Helix and Loop Contacts in a Minibinder for a Maf Family Protein

The target is a Maf family protein from Acetobacteraceae, and the site considered here poses a mixed chemical problem. Basic side chains stand close to greasy ones, a few acidic groups lie among them, and a loop offers its backbone for hydrogen bonding. A binder must therefore answer charge, cover nonpolar surface and satisfy exposed polar groups within one small footprint. The starting point is a 71-residue minibinder. Structures and outcomes alike are computed, not measured: the effect of each swap is inferred from how favorably a structure prediction model rates the resulting interface.

Target sequence: MESAYANPGTARLFLASGSTARLGLLRDAGLEVISCPVGIDEAVIRDRMRAEKRSHGAISLALADAKALGFFRKTNFMSADFVIAADQILECDGIGFDKPESLDQAREQLRHLRGRTHHLQTALVLYRNGQKLWEHLASPKLTFRDFSEAFLDTYIASEGDALLSCVGAYRLEGMGVQLFETIDGDHDAILGLPRLPLLAVLREYGVAKK

Starting binder sequence: MKKIKDFTKEEKEELKAYRILLNRAMERKGYTEKITKEEFEIQANLYLENLDLTTDEIFEKYKEIVEKERQ

In the starting model, helix 1 of the binder supplies most of the contacts. E13 packs against the target's L23 and pairs with its R27, E14 rests on P37, A17 on C36, I20 on I34 and L21 on T75. R24 reaches several groups, among them the target's D81, with which it forms a salt bridge. A binder loop, with L51, D52 and T54, covers G39 and K74, and T55 at the start of helix 3 bonds backbone to backbone with K74. Each trial below makes its swaps on the best design so far and is compared with that design.

The first trial is K to E at position 16, in the middle of helix 1. With this swap in place, binding to the target is predicted to be far weaker than for the best design so far, which stays as it was. The original lysine sits near the target's R27, a like charge, so glutamate might have been expected to help. The model instead finds no dependable placement for the variant, and the old contact does not explain why.

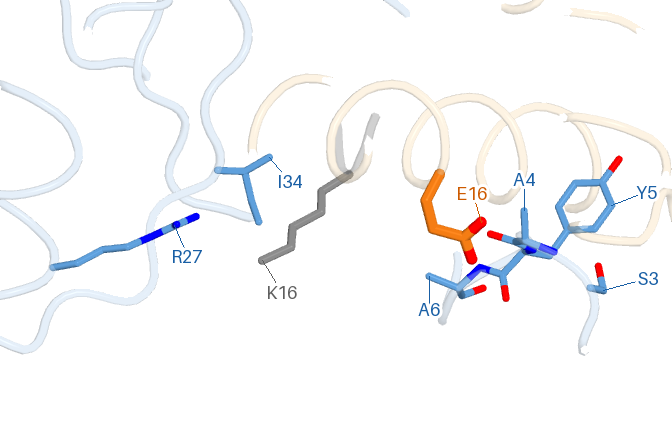
K to E at position 16, laid onto the earlier design's pose, with the old side chain in gray, the new one in orange and target residues including R27 and I34 in blue. These views use one predicted model apiece and draw its polar contacts as dashes; some don't hold up in repeat predictions, and the text doesn't count them.

The second trial joins Q to F at position 43, in helix 2, with D to E at position 52, in the loop. The double variant, scored against the target, shows a large predicted gain in affinity, and both swaps are carried forward. Neither Q43 nor F43 holds a steady contact with the target. D52 packs on G39, whereas E52 only grazes K74. Elsewhere, K16 moves from R27 to the neighborhood of R12 and now packs on I34, while L51 loses its backbone bond with G39. The new nonpolar contact at I34 may contribute, but the gain cannot be divided between the two swaps.

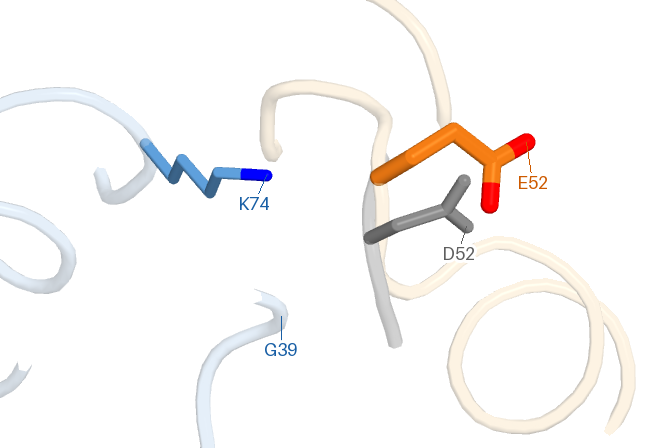
D to E at position 52, with the target's G39 and K74.

The third trial is E to L at position 10, near the start of helix 1. For this swap, the model expects binding to fall, and the best design so far is kept. E10 packs on the target's T20; L10 lies against G18 instead. The loss of the T20 contact fits the drop, since glycine has no side chain to offer in exchange.

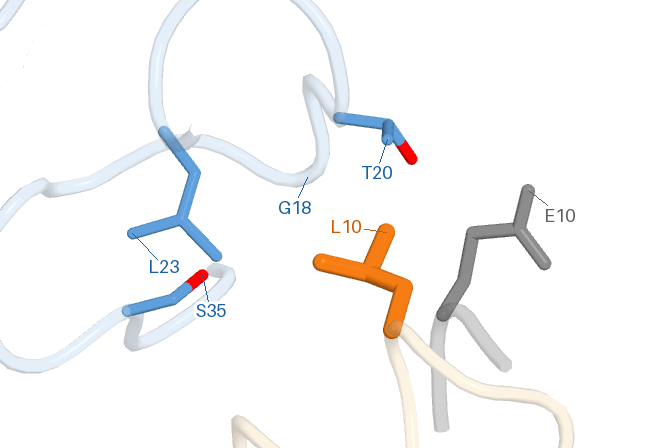
E to L at position 10, with the target's G18, T20, L23 and S35.

The fourth trial returns to K to E at position 16, now alongside F43 and E52. Predicted binding stays about where it was, and the swap is not carried forward. K16 sits near the like-charged R12 and packs on I34. E16 keeps the I34 packing and forms a salt bridge with R12. That favorable pairing seems to add little overall, a reminder that one attractive contact need not move the total.

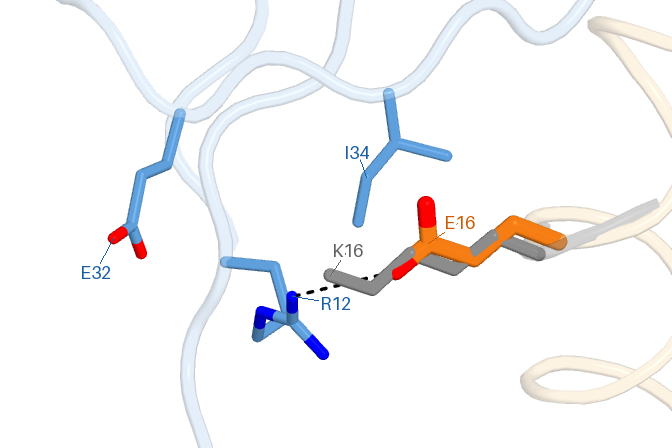
K to E at position 16, with the target's R12, E32 and I34.

The fifth trial is R to A at position 24, toward the end of helix 1. The swap is predicted to worsen binding, so arginine stays. R24 bonds to the backbone of the target's T10, packs on M78 and forms a salt bridge with D81. A24 keeps none of these and packs on F77, which L21 now also touches. Alanine is short and uncharged, so the lost pairing with D81 probably outweighs the new nonpolar contact.

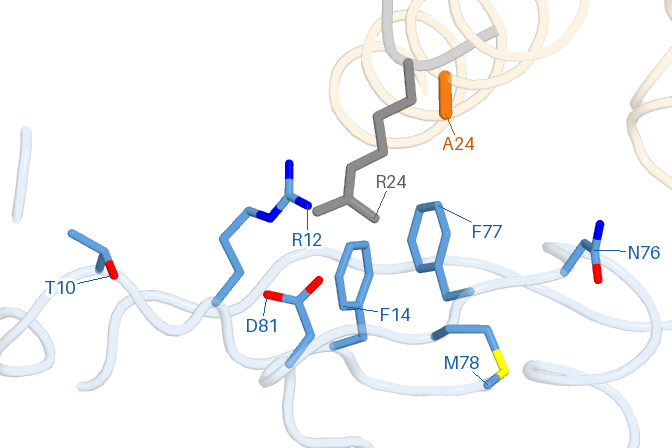
R to A at position 24, with target residues including T10, F77, M78 and D81.

The sixth trial is E to Q at position 52, in the loop. The binder carrying it is predicted to underperform the best design so far by a wide margin, and E52 remains. Glutamine is nearly the same size but has no charge, which could weaken any attraction to the target's K74. Even so, E52 touches K74 only lightly, and the variant has no reliable modelled pose, so the size of the fall is not explained.

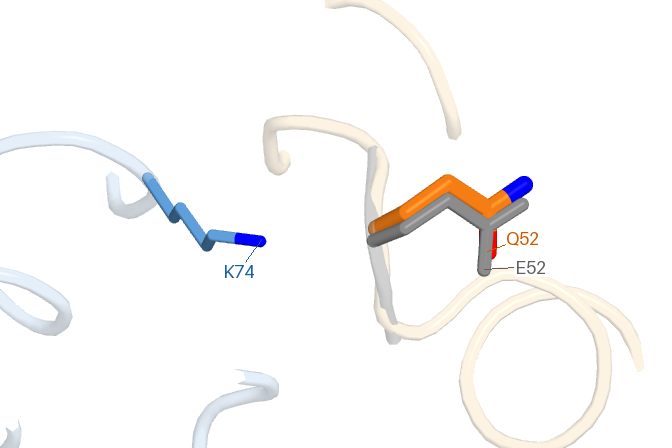
E to Q at position 52, laid onto the earlier design's pose, with the target's K74.

The seventh trial is Y to F at position 47, in helix 2. With this swap in place, binding to the target is predicted to be stronger than for the best design so far, and F47 is carried forward. Y47 makes only slight contact with C36, P37 and T75, whereas F47 packs on K74. R24 also gains packing on N76. Removing the hydroxyl makes the ring less polar, which may let it settle more readily against the carbon chain of the lysine.

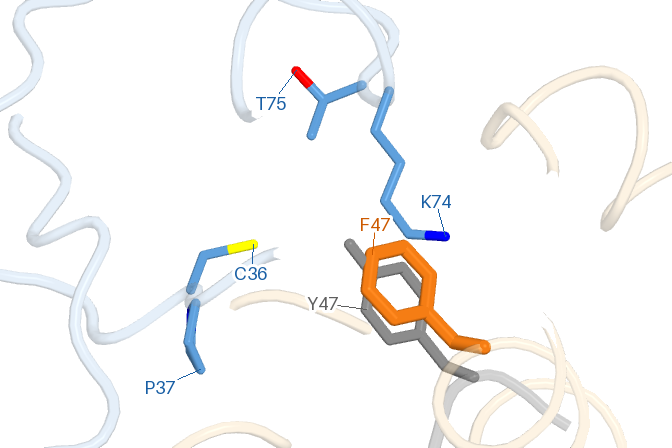
Y to F at position 47, with the target's C36, P37, K74 and T75.

The eighth trial pairs E to Q at position 10 with E to P at position 13, both in helix 1. This double variant, scored against the target, shows a large predicted loss in affinity, and neither swap is kept. Q10 has no steady contact in place of E10's packing on T20. P13 still packs on L23 but cannot form the salt bridge that E13 makes with R27. F47 gains packing on C36, while L21 loses a backbone hydrogen bond to N76 and R24 loses its packing on N76 and M78. The missing charge pair is a likely contributor, though the two swaps are not separated here.

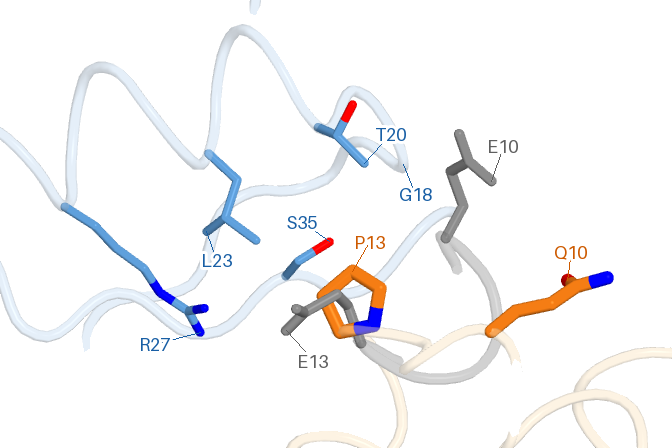
E to Q at position 10 and E to P at position 13, with target residues including T20, L23 and R27.

The ninth trial combines E to P at position 14, in helix 1, with D to H at position 56, in helix 3. For this pair, the model expects binding to fall, and the best design so far is unchanged. P14 still packs on P37, as E14 does, and H56 loses only a light touch on N76. The larger changes lie elsewhere: I20 leaves R12 and I34, and L21 loses its backbone bond to N76, despite new contacts from A17 to F14, L21 to F71 and L51 to P37. Losing I20's nonpolar packing on I34 may matter, but which swap causes it is unknown.

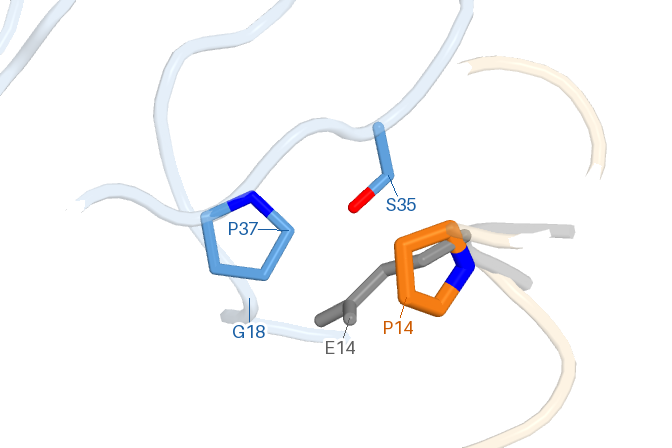
E to P at position 14, with the target's G18, S35 and P37.

The tenth trial is R to E at position 24. Predicted binding goes down, and arginine is retained. E24 forms a salt bridge with the target's R12 and still packs on M78, but the bond to the T10 backbone, the packing on N76 and the salt bridge with D81 all disappear. I20 also leaves I34, and L21 loses its bond to N76, while L51 gains a backbone bond with G39. Reversing the charge gives up the attraction to D81, which probably costs more than the pairing with R12 returns.

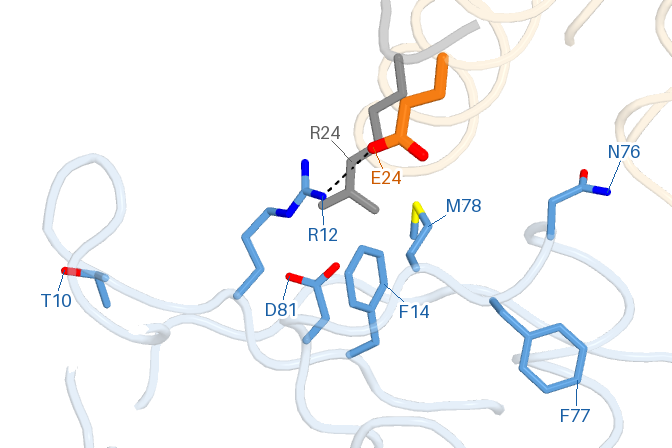
R to E at position 24, with target residues including R12, N76, M78 and D81.

The eleventh trial is L to M at position 51, in the loop. It is predicted to worsen binding, so leucine stays. L51 packs on G39 and bonds through its backbone to K74. M51 keeps the K74 bond, packs on P37 and adds a backbone bond with G39. R28 also gains M78, and D56 gains a hydrogen bond to N76. Against this, I20 loses I34, L21 loses its bond to N76 and R24 loses its packing on N76. The drop fits these losses along helix 1 better than anything at position 51 itself.

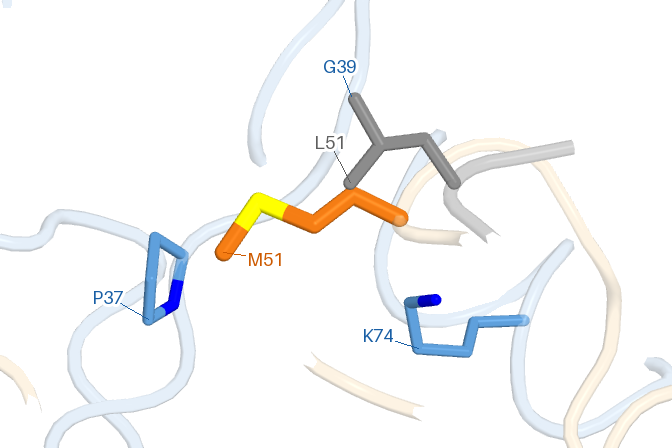
L to M at position 51, with the target's P37, G39 and K74.

The twelfth trial is T to E at position 54, in the loop. The binder carrying it is predicted to underperform the best design so far by a large margin, and threonine remains. T54 lightly touches R73 and K74; E54 does the same and also grazes N76. I20 gains F14 and F47 gains C36, but L21 loses both T75 and its bond to N76, and R24 loses the T10 backbone. A negative charge near two basic residues looks suitable, yet it apparently does not repay the contacts lost from helix 1.

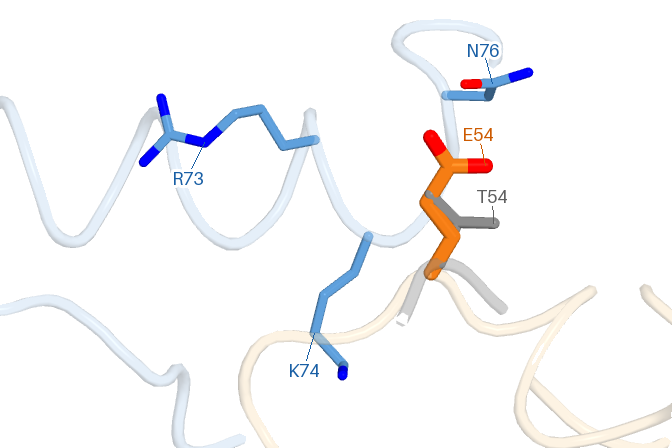
T to E at position 54, with the target's R73, K74 and N76.

The thirteenth trial is I to Q at position 58, in helix 3. With this swap in place, binding to the target is predicted to be far weaker than for the best design so far, and isoleucine is kept. I58 only brushes K74, and the variant yields no trustworthy placement. So slight a contact cannot account for so large a fall.

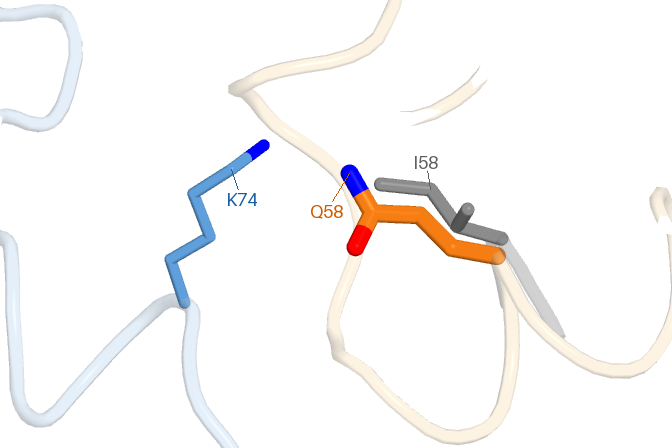
I to Q at position 58, laid onto the earlier design's pose, with the target's K74.

The fourteenth trial is L to K at position 53, in the loop. This variant, scored against the target, shows a large predicted loss in affinity, and leucine stays. L53 meets the target through its backbone, which bonds to K74. Lysine has the same backbone, so the contact does not explain why the modelled pose becomes unreliable.

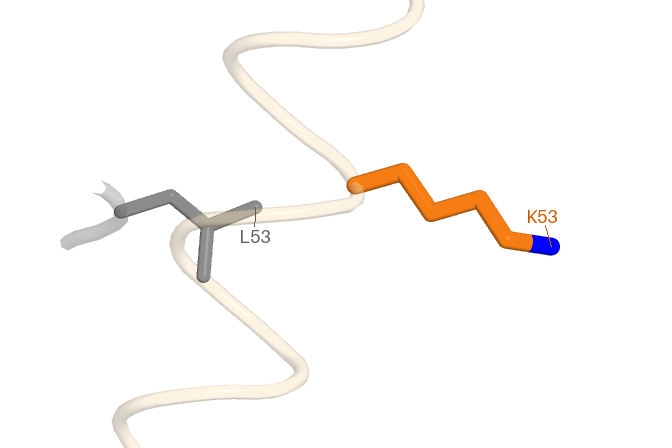
L to K at position 53, laid onto the earlier design's pose, with no target residue close enough to be drawn.

The fifteenth trial is E to A at position 14. For this swap, the model expects binding to fall steeply, and glutamate is retained. E14 packs on P37, and alanine, being much smaller, has less surface to offer there. That may be part of the reason, but the variant has no dependable pose, and P14 was also predicted to do worse, in a pair, while still touching P37.

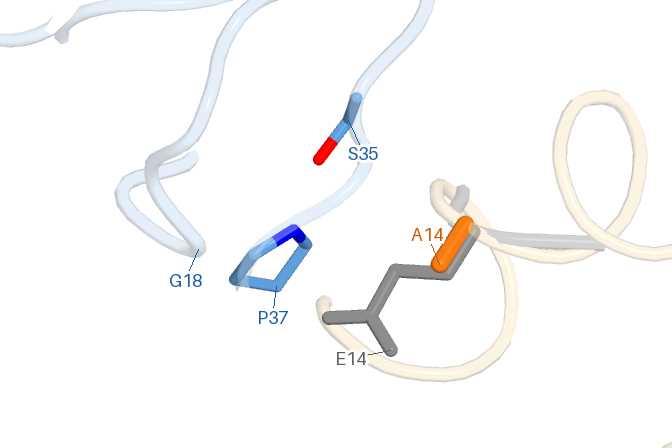
E to A at position 14, laid onto the earlier design's pose, with the target's G18, S35 and P37.

The sixteenth trial is E to L at position 13. Predicted binding goes down by a wide margin, and glutamate stays. L13 still packs on L23 but loses the salt bridge with R27. R24 now sits near the like-charged R12 and no longer bonds to the T10 backbone, while L21 loses T75 and N76; R28 gains M78. The absent charge pair is a plausible cause, as it is also missing with P13.

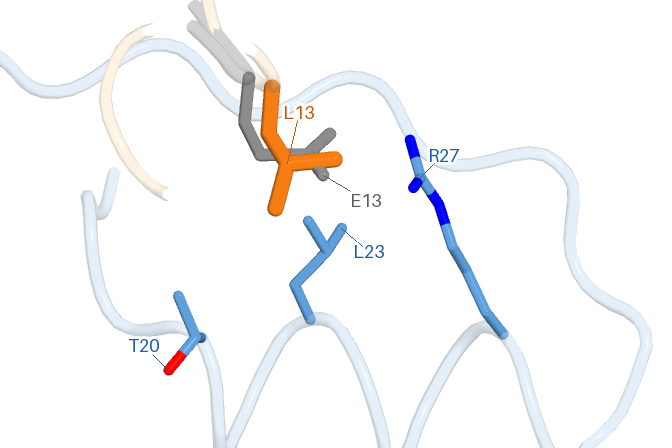
E to L at position 13, with the target's T20, L23 and R27.

The best design overall therefore carries Q to F at position 43, D to E at position 52 and Y to F at position 47, and is predicted to bind far more strongly than the start.

Final binder sequence: MKKIKDFTKEEKEELKAYRILLNRAMERKGYTEKITKEEFEIFANLFLENLELTTDEIFEKYKEIVEKERQ

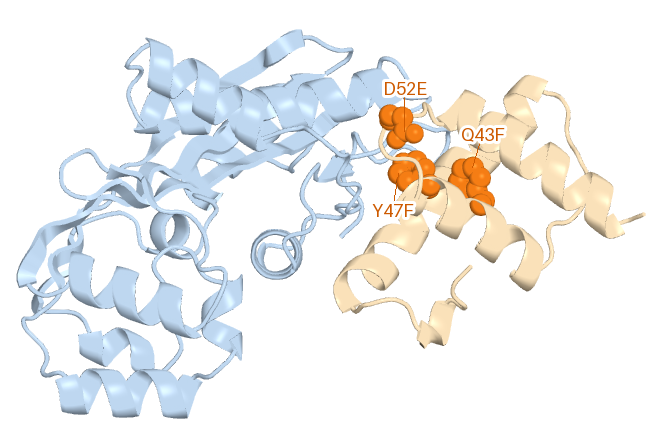
The whole final complex, with the target in pale blue, the binder in pale orange and the side chains that differ from the start as orange spheres.

Taken together, the predictions favor a binder whose helix 1 carries the interface. Position 13 wants an acid that can pair with the target's R27 while lying on L23; both replacements lose that pair, although proline was tried only alongside a second swap. Position 24 wants a long, positively charged side chain for D81, the T10 backbone, N76 and M78, and both a small neutral residue and an acid are predicted to be worse. Glutamate is favored at position 10, against T20, and at position 14, against P37. Position 16 is more tolerant once F43 and E52 are present: lysine and glutamate are predicted to be about equal there. A17, I20 and L21 cover C36, I34 and T75 with small or nonpolar side chains, though none of them was varied.

Around K74, the predictions favor phenylalanine over tyrosine at position 47, leucine at positions 51 and 53, an acid at position 52, threonine at position 54 and isoleucine at position 58. Backbone bonds from the loop and from T55 to K74 also deserve protection. The benefit of glutamate over aspartate at position 52 remains tied to F43. What to avoid is removing the charges that meet R27 and D81, or adding charge to the loop at positions 53 and 54. Matching a nearby opposite charge is not enough by itself, because such a swap can be predicted to gain nothing, or to cost contacts elsewhere along the helix.